# Mutating a nanobody against an iron-sulfur cluster assembly accessory protein

The target was the iron-sulfur cluster assembly accessory protein from a Nitrospirota bacterium.

Target sequence: MLKISEVAAEKAKEILKAEGKEGWGLRIFIHGSGCCGPSYGMDIDEKAAEGDQTVETNGLKVFCDSEAFASLTDKEMDFIKTEQGEGFVINNVGGTAPSCGSGCSGCED

Starting nanobody, numbered sequentially along the chain: DVQLQESGGGLVQAGGSLRLSCAASGSIFLSNEIGWWRQAPGKEREFVARIIMMAGAELADSVKGRFTISIDSAENTLALQMNRLKPEDTAVYYCFAIRRGEYWGQGTQVTVSS

The predicted pose of the binder on its target:
């Protein structure tokens, strides 16, 4: 299942509070896909939809459909400083990131 | 719904710089894509730059190395730093966001004189 750092969970809870939605949860879904794997999106929801997987970690409720939940296995969400400012990122836990630097045609190897 | 309001446009000499800002009515982090498009007179709207949340930034080839896109989380704004401006950068610049739909600002005029 997806791991969520304490920093990311705290930031997500701040966002929920600022939206006036304390007690709601974070929805993570597949936004798009590419050679290096899916791109993920984030939203907030009051409750899980039918067929969702629900995870609670660090005081944050997280909702995913089954496709997103499976894709997020062995992934970790964090909140870090990047060149574009602060932001959420999803990285592989203890594993090797897909090797997109060698070219997308090579991903099938 | 998210409402977007651009600011920072104006007139600048070629070679100069401008910084555009886009204020969002909701948390900017709930926008899966947020960025800038521009439209010059008589031309179709063209992509400039975007941040794909949790993936990173993408810039059009015509502005790479000159423009920088960033989020100011404290102000809840998107910024576009435009350096080494050219007359061909003259356009109306629109902030856009993708959340549950597409949302666009009203646009801000950028004019680069030679």

All structures and changes in binding described here came from computation, not experiment.

## Ser27Thr/Leu30Met

The first design, Ser27Thr/Leu30Met in the nanobody's CDR1 loop, was predicted to be harmful. Thr27 kept serine's backbone hydrogen bond to the target's Glu19. Leu30 had rested against target residues Ile15, Glu19, Asp43 and Ile44, while the longer methionine gave up Glu19 and reached Leu26 and Met42. Those wider contacts did not explain the loss, and the starting nanobody remained the current lead.

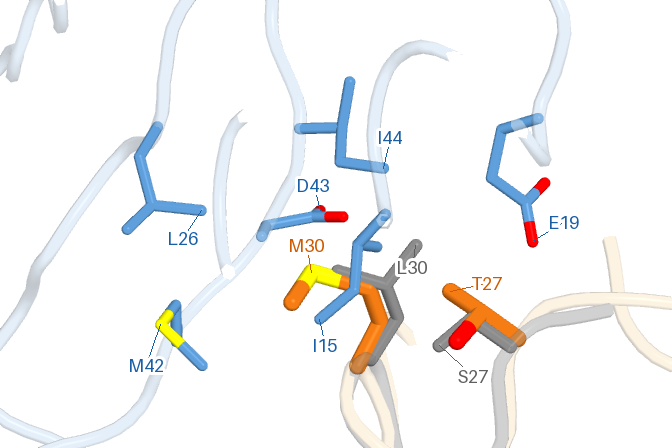
Ser27Thr/Leu30Met near target Ile15, Glu19, Leu26 and Met42, with old side chains in gray, new ones in orange and target residues in blue. Here and below, any dashes link polar atoms that lie close in one sampled model; the text counts only contacts that most of the models share.

## Ser27Phe/Asn32Ser

The calculation strongly disfavored Ser27Phe/Asn32Ser. In the current lead, Ser27 sat against the target helix bearing Ile15 and Glu19, and Asn32, also in CDR1, hydrogen-bonded to the backbone of target Met42. The mutant could not be placed reliably, so the idea that a bulky ring crowded the helix is only a guess.

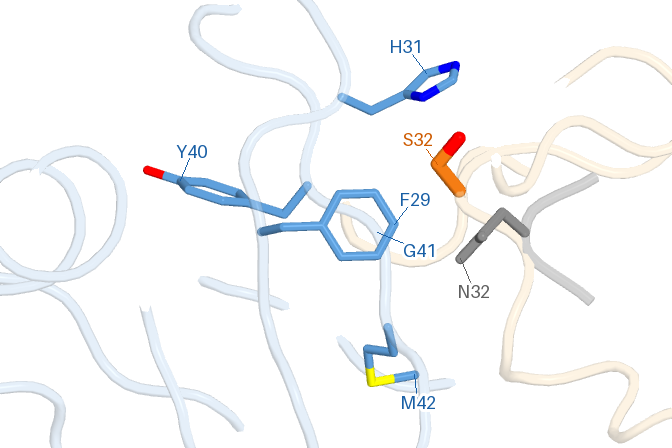
Asn32Ser beside target His31, Gly41 and Met42.

## Ile51Leu/Ala57Tyr

With Ile51Leu/Ala57Tyr in CDR2, predicted binding was essentially unchanged. Both positions touched only the target's loop residue Gln84, before and after. Even a large tyrosine found no new partner, suggesting a tolerant part of the interface. Neither mutation was kept.

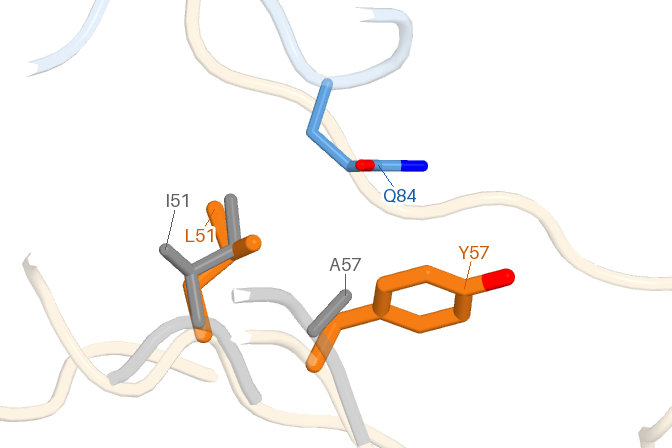
Ile51Leu/Ala57Tyr around target Gln84.

## Phe29Leu/Asn32Gln

Predicted affinity was lower for Phe29Leu/Asn32Gln. The nanobody's Phe29, in CDR1, had nestled among target Lys11, Ile15, Phe79, Glu86 and Phe88. Leucine retained the hydrophobic partners but lost Lys11 and Glu86, perhaps filling the site less completely. Gln32 lay against the target's own Phe29 and His31, without the hydrogen bond to Met42. Either mutation could have been responsible.

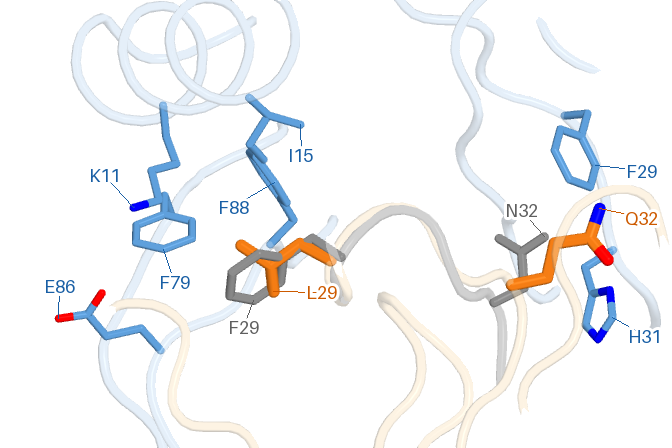
Phe29Leu/Asn32Gln with target Lys11, Ile15, His31, Phe79 and Phe88.

## Asn32Ser/Met54Val

Asn32Ser/Met54Val was predicted to be deleterious. Ser32 exchanged the hydrogen bond to target Met42 for one to His31. In CDR2, Met54 had stretched across the target's strand residues Tyr40, Gly41, Phe88 and Ile90, whereas valine picked up Val89 but lost Gly41 and Phe88. A short, branched side chain may have lacked the reach for this largely hydrophobic patch.

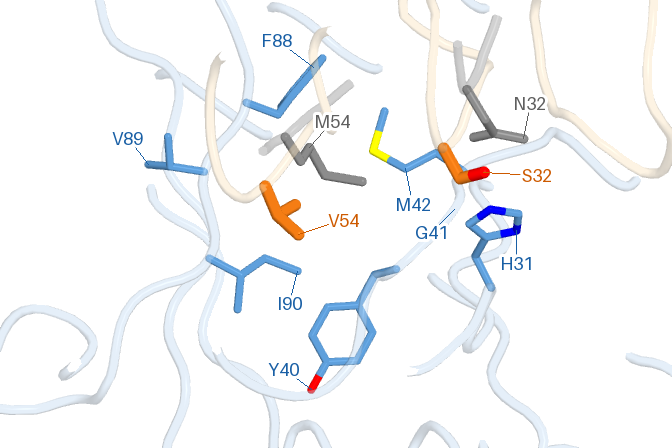
Asn32Ser/Met54Val with target His31, Tyr40, Phe88, Val89 and Ile90.

## Ser27Ile/Asn32Gln

Ser27Ile/Asn32Gln reduced predicted binding. Ile27 touched target Ile15 and Glu19 but no longer made the backbone hydrogen bond, possibly because a branched residue sat awkwardly against the helix. Gln32 again lost target Gly41 and Met42, and the nanobody's Ile51 came away from Gln84. The starting sequence was still the current lead.

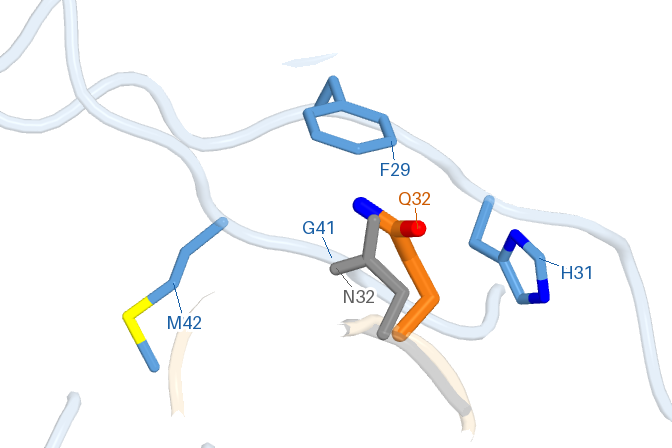
Asn32Gln near target Phe29, His31, Gly41 and Met42.

## Asn32Tyr/Met54Phe

Asn32Tyr/Met54Phe was predicted to be beneficial and became the current lead. Phe54 kept all of methionine's partners and added target Met42, Met77 and Val89, while the neighboring nanobody residue Met53 gained contact with Gly41 and Met42. Tyr32 leaned on target His31 and gave up the hydrogen bond to Met42, so that bond appeared dispensable. A broad, nonpolar ring covering the hydrophobic strands was a plausible source of the gain, although the two mutations were not tested separately.

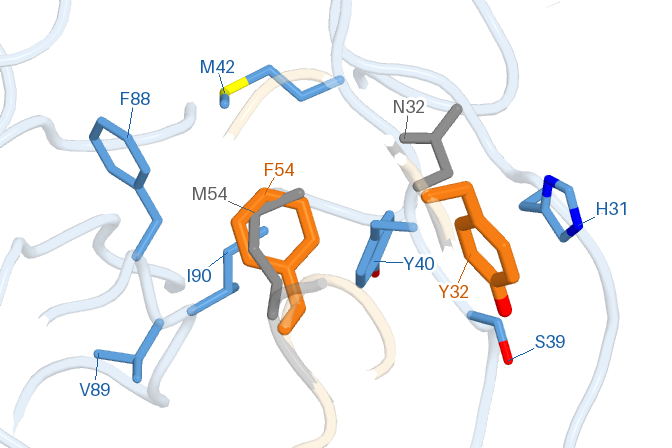
Asn32Tyr/Met54Phe with target His31, Tyr40, Met42, Phe88 and Ile90.

## Leu30Glu/Phe54Tyr

Predicted affinity was far lower with Leu30Glu/Phe54Tyr. No trustworthy arrangement of the complex emerged, leaving only the old contacts to reason from. Leu30 had touched target Ile15 and Ile44 along with the acidic Glu19 and Asp43, which might repel a glutamate. Tyrosine added a hydroxyl that could be costly to bury in Phe54's oily surroundings.

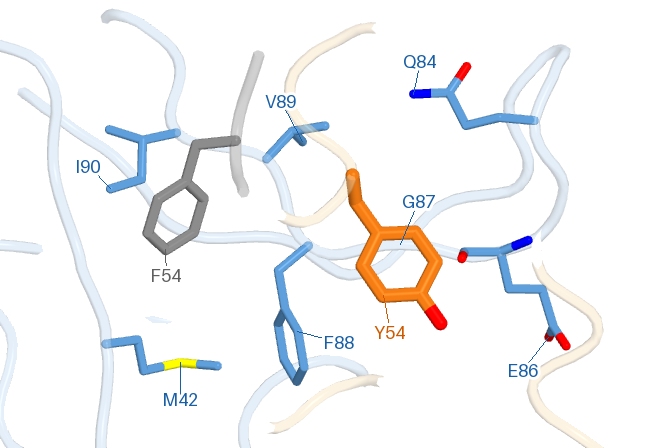
Phe54Tyr laid onto the current lead's pose, near target Met42, Phe88, Val89 and Ile90.

## Tyr32Phe/Arg99Ser

The calculation disfavored Tyr32Phe/Arg99Ser. Arg99, in CDR3, had formed salt bridges with target Glu19 and Asp43, and serine made no lasting contact in its place. Phe32 kept target His31 and added Ser39, Tyr40 and Gly41. Elsewhere, the nanobody's Met53 lost its contacts and its Asp72 came close to the similarly charged target Glu86. Poorer charge pairing may have outweighed any extra packing.

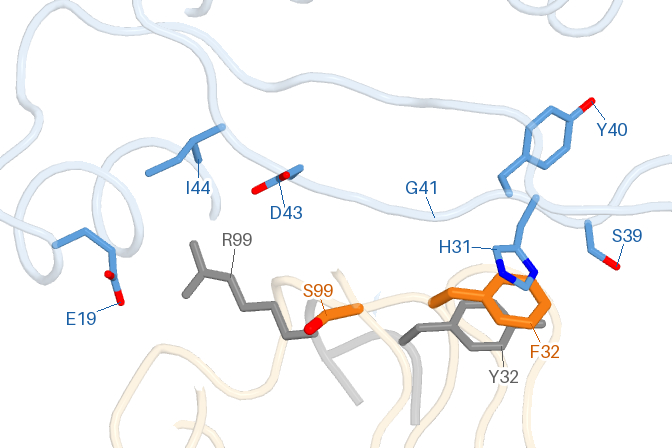
Tyr32Phe/Arg99Ser with target Glu19, His31, Tyr40 and Asp43.

## Glu33Ser/Met53Ile

Glu33Ser/Met53Ile improved predicted binding, and both mutations joined the current lead. Position 33, in CDR1, had no persistent target contact just before or after the change. Ile53 held on to target Met42 but not Gly41, and the nanobody's Tyr32 picked up Ser39. These small shifts did not account for the gain, though removing a negative charge near an acidic target might have helped.

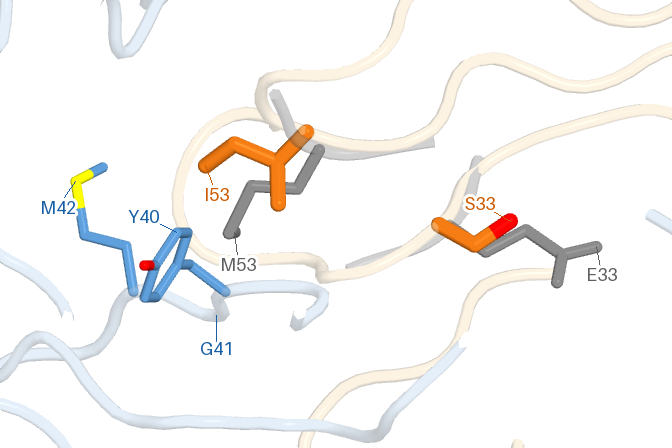
Glu33Ser/Met53Ile near target Tyr40, Gly41 and Met42.

## Phe54Trp/Glu58Asp

The CDR2 pair Phe54Trp/Glu58Asp was predicted to be very harmful. Tryptophan kept most of phenylalanine's partners and hydrogen-bonded to the backbone of target Tyr40. However, it lost Gly41, and the nanobody's Ile53 separated from Met42. Neither residue at position 58 engaged the target consistently. The double ring may have been too large to fit without disturbing its neighbors.

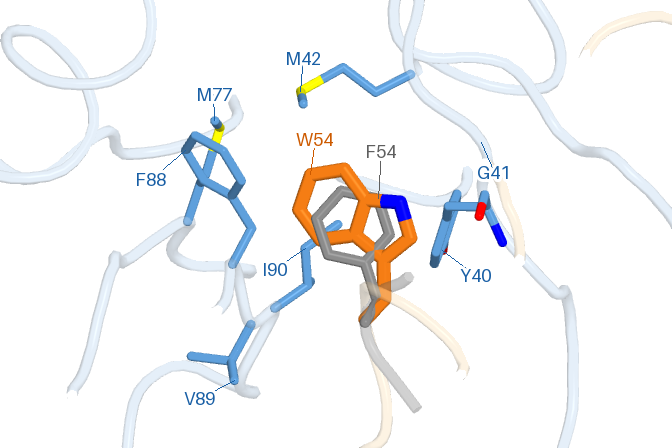
Phe54Trp among target Tyr40, Met42, Met77, Phe88 and Ile90.

## Ser31Leu/Glu58Asp

Ser31Leu/Glu58Asp was favored by the calculation and became the current lead. Neither position 31 in CDR1 nor position 58 held a stable target contact before or after, and the nanobody's Tyr32 lost Ser39, so the contacts offered no explanation. Because Glu58Asp was compatible with a gain here, tryptophan became the likelier cause of the previous design's drop.

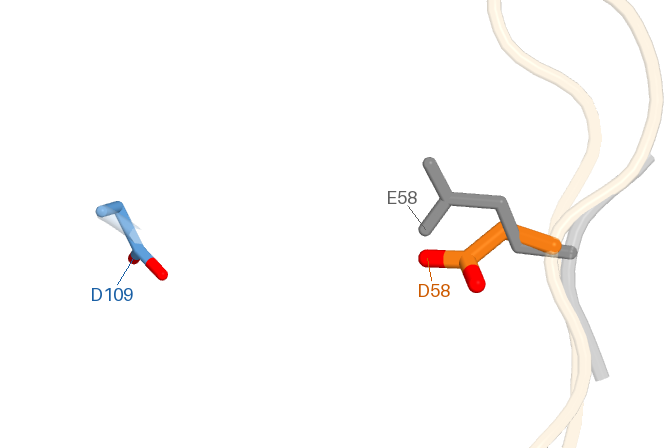
Glu58Asp shown with target Asp109.

## Tyr32Asn/Ile53Met

Restoring two starting residues with Tyr32Asn/Ile53Met lowered predicted affinity. Asn32 recovered its hydrogen bond to the target's Met42 backbone but lacked tyrosine's contact with His31, while Met53 touched Met42 as isoleucine had. The nanobody's Leu30 lost Asp43, and its framework residue Ser73 lost both a hydrogen bond to Lys11 and contact with Glu86. The recovered bond apparently did not make up for this wider loosening.

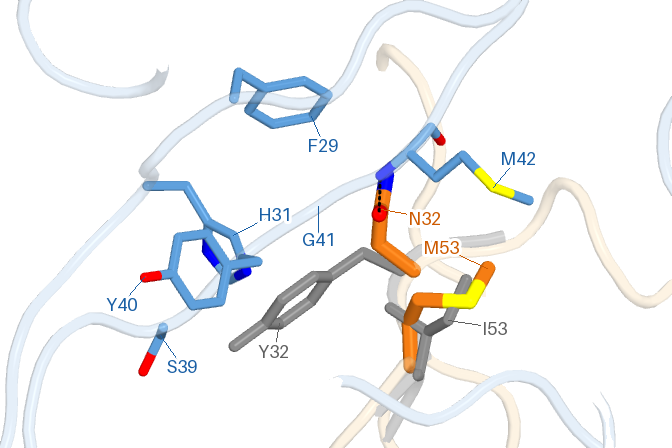
Tyr32Asn/Ile53Met beside target His31, Gly41 and Met42.

## Phe29Tyr/Phe54Ser

Predicted binding was sharply reduced by Phe29Tyr/Phe54Ser. Tyr29 preserved the old ring's contacts and added target Gly87. Ser54, by contrast, only grazed Phe88 and Val89, leaving most of the hydrophobic patch uncovered. The nanobody's Leu30 also lost Glu19 and Asp43, and its Ile53 lost Met42. Removing the ring at position 54 was the more probable cause, although Tyr29 could have contributed.

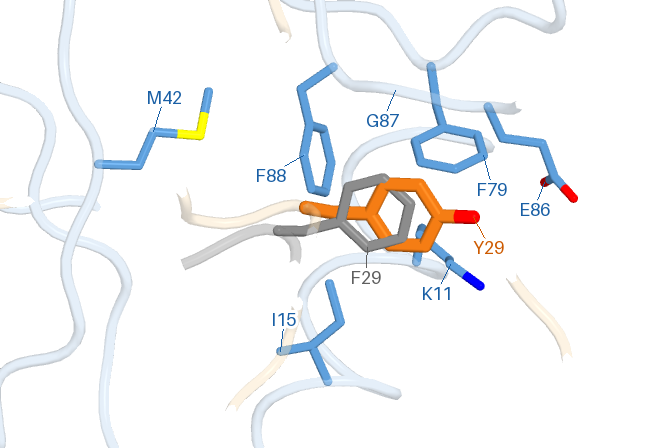
Phe29Tyr among target Lys11, Ile15, Phe79, Gly87 and Phe88.

## Ser27Thr/Leu30Val

Ser27Thr/Leu30Val was predicted to be highly deleterious. The nanobody shifted on the target, Thr27 lost the backbone hydrogen bond to Glu19, and Val30 retained only Ile15. The nanobody's Phe29 also slipped away from Lys11, Ile15 and Phe79, while its Ile28 and Leu31 met Glu19 and Met42, respectively. Threonine had preserved the hydrogen bond when paired with Met30, hinting that the short valine helped unseat the loop.

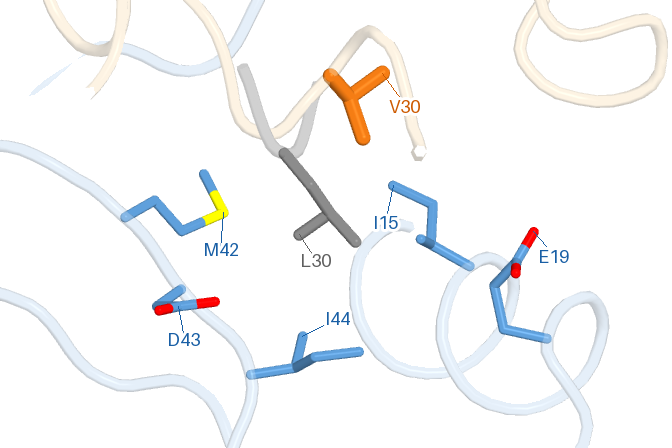
Leu30Val near target Ile15, Glu19, Asp43 and Ile44.

## Tyr32Gln/Phe54Met

For Tyr32Gln/Phe54Met, predicted affinity was much lower. Gln32 still touched target His31, but Met54 fell short of Met77 and Val89, and the nanobody's Ile53 lost Met42. Two flexible chains probably covered these surfaces less well than the rings had, though their separate effects were unresolved.

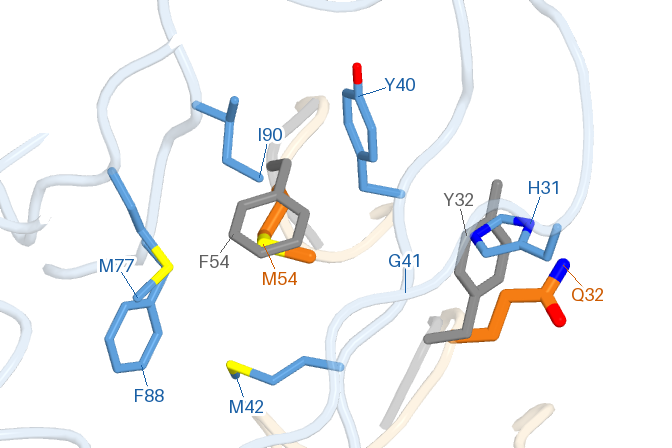
Tyr32Gln/Phe54Met with target His31, Tyr40, Met42, Met77 and Phe88.

## Ser31Leu/Asn32Tyr/Glu33Ser/Met53Ile/Met54Phe/Glu58Asp

The best design overall carried these six mutations. Its predicted binding was greatly improved over the starting nanobody's, and its interface was modelled with confidence.

Final sequence: DVQLQESGGGLVQAGGSLRLSCAASGSIFLLYSIGWWRQAPGKEREFVARIIIFAGADLADSVKGRFTISIDSAENTLALQMNRLKPEDTAVYYCFAIRRGEYWGQGTQVTVSS

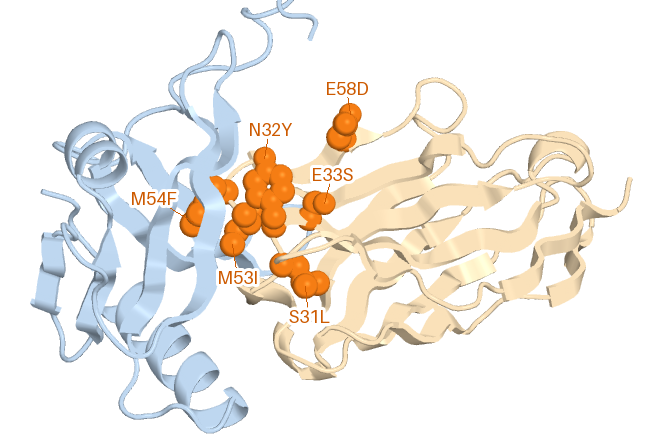
The final complex, with the target in pale blue, the nanobody in pale orange and side chains that differ from the start as orange spheres.

## What this target wants from a binder

The predictions favored a binder built around two phenylalanines. Phe54 covered the target's strands around Tyr40, Met42, Met77 and Phe88 to Ile90, while Phe29 sat among Ile15, Phe79 and Phe88. In support, the preferred nanobody had Leu30 spanning target Ile15 and Ile44, Tyr32 against His31, Ile53 against Met42, and a small Ser27 bonded through its backbone to Glu19.

Polar contacts completed the modelled interface. The nanobody's Arg99 and Arg100 paired with target Asp43, and its framework residues Ile71 and Ser73 hydrogen-bonded to the Gln84 backbone and Lys11, respectively. Its Leu31, Ser33 and Asp58 arrived in favored designs without a clear contact role, and positions 51 and 57 tolerated the one pair of changes tried.

Since mutations came in pairs, the cautions about single residues are inferences. The calculation disfavored designs that made position 54 smaller, larger or more polar than phenylalanine, enlarged Ser27, replaced Phe29, Leu30 or Tyr32, or removed Arg99's charge. Overall, it appeared to favor well-fitted hydrophobic side chains over an extra hydrogen bond.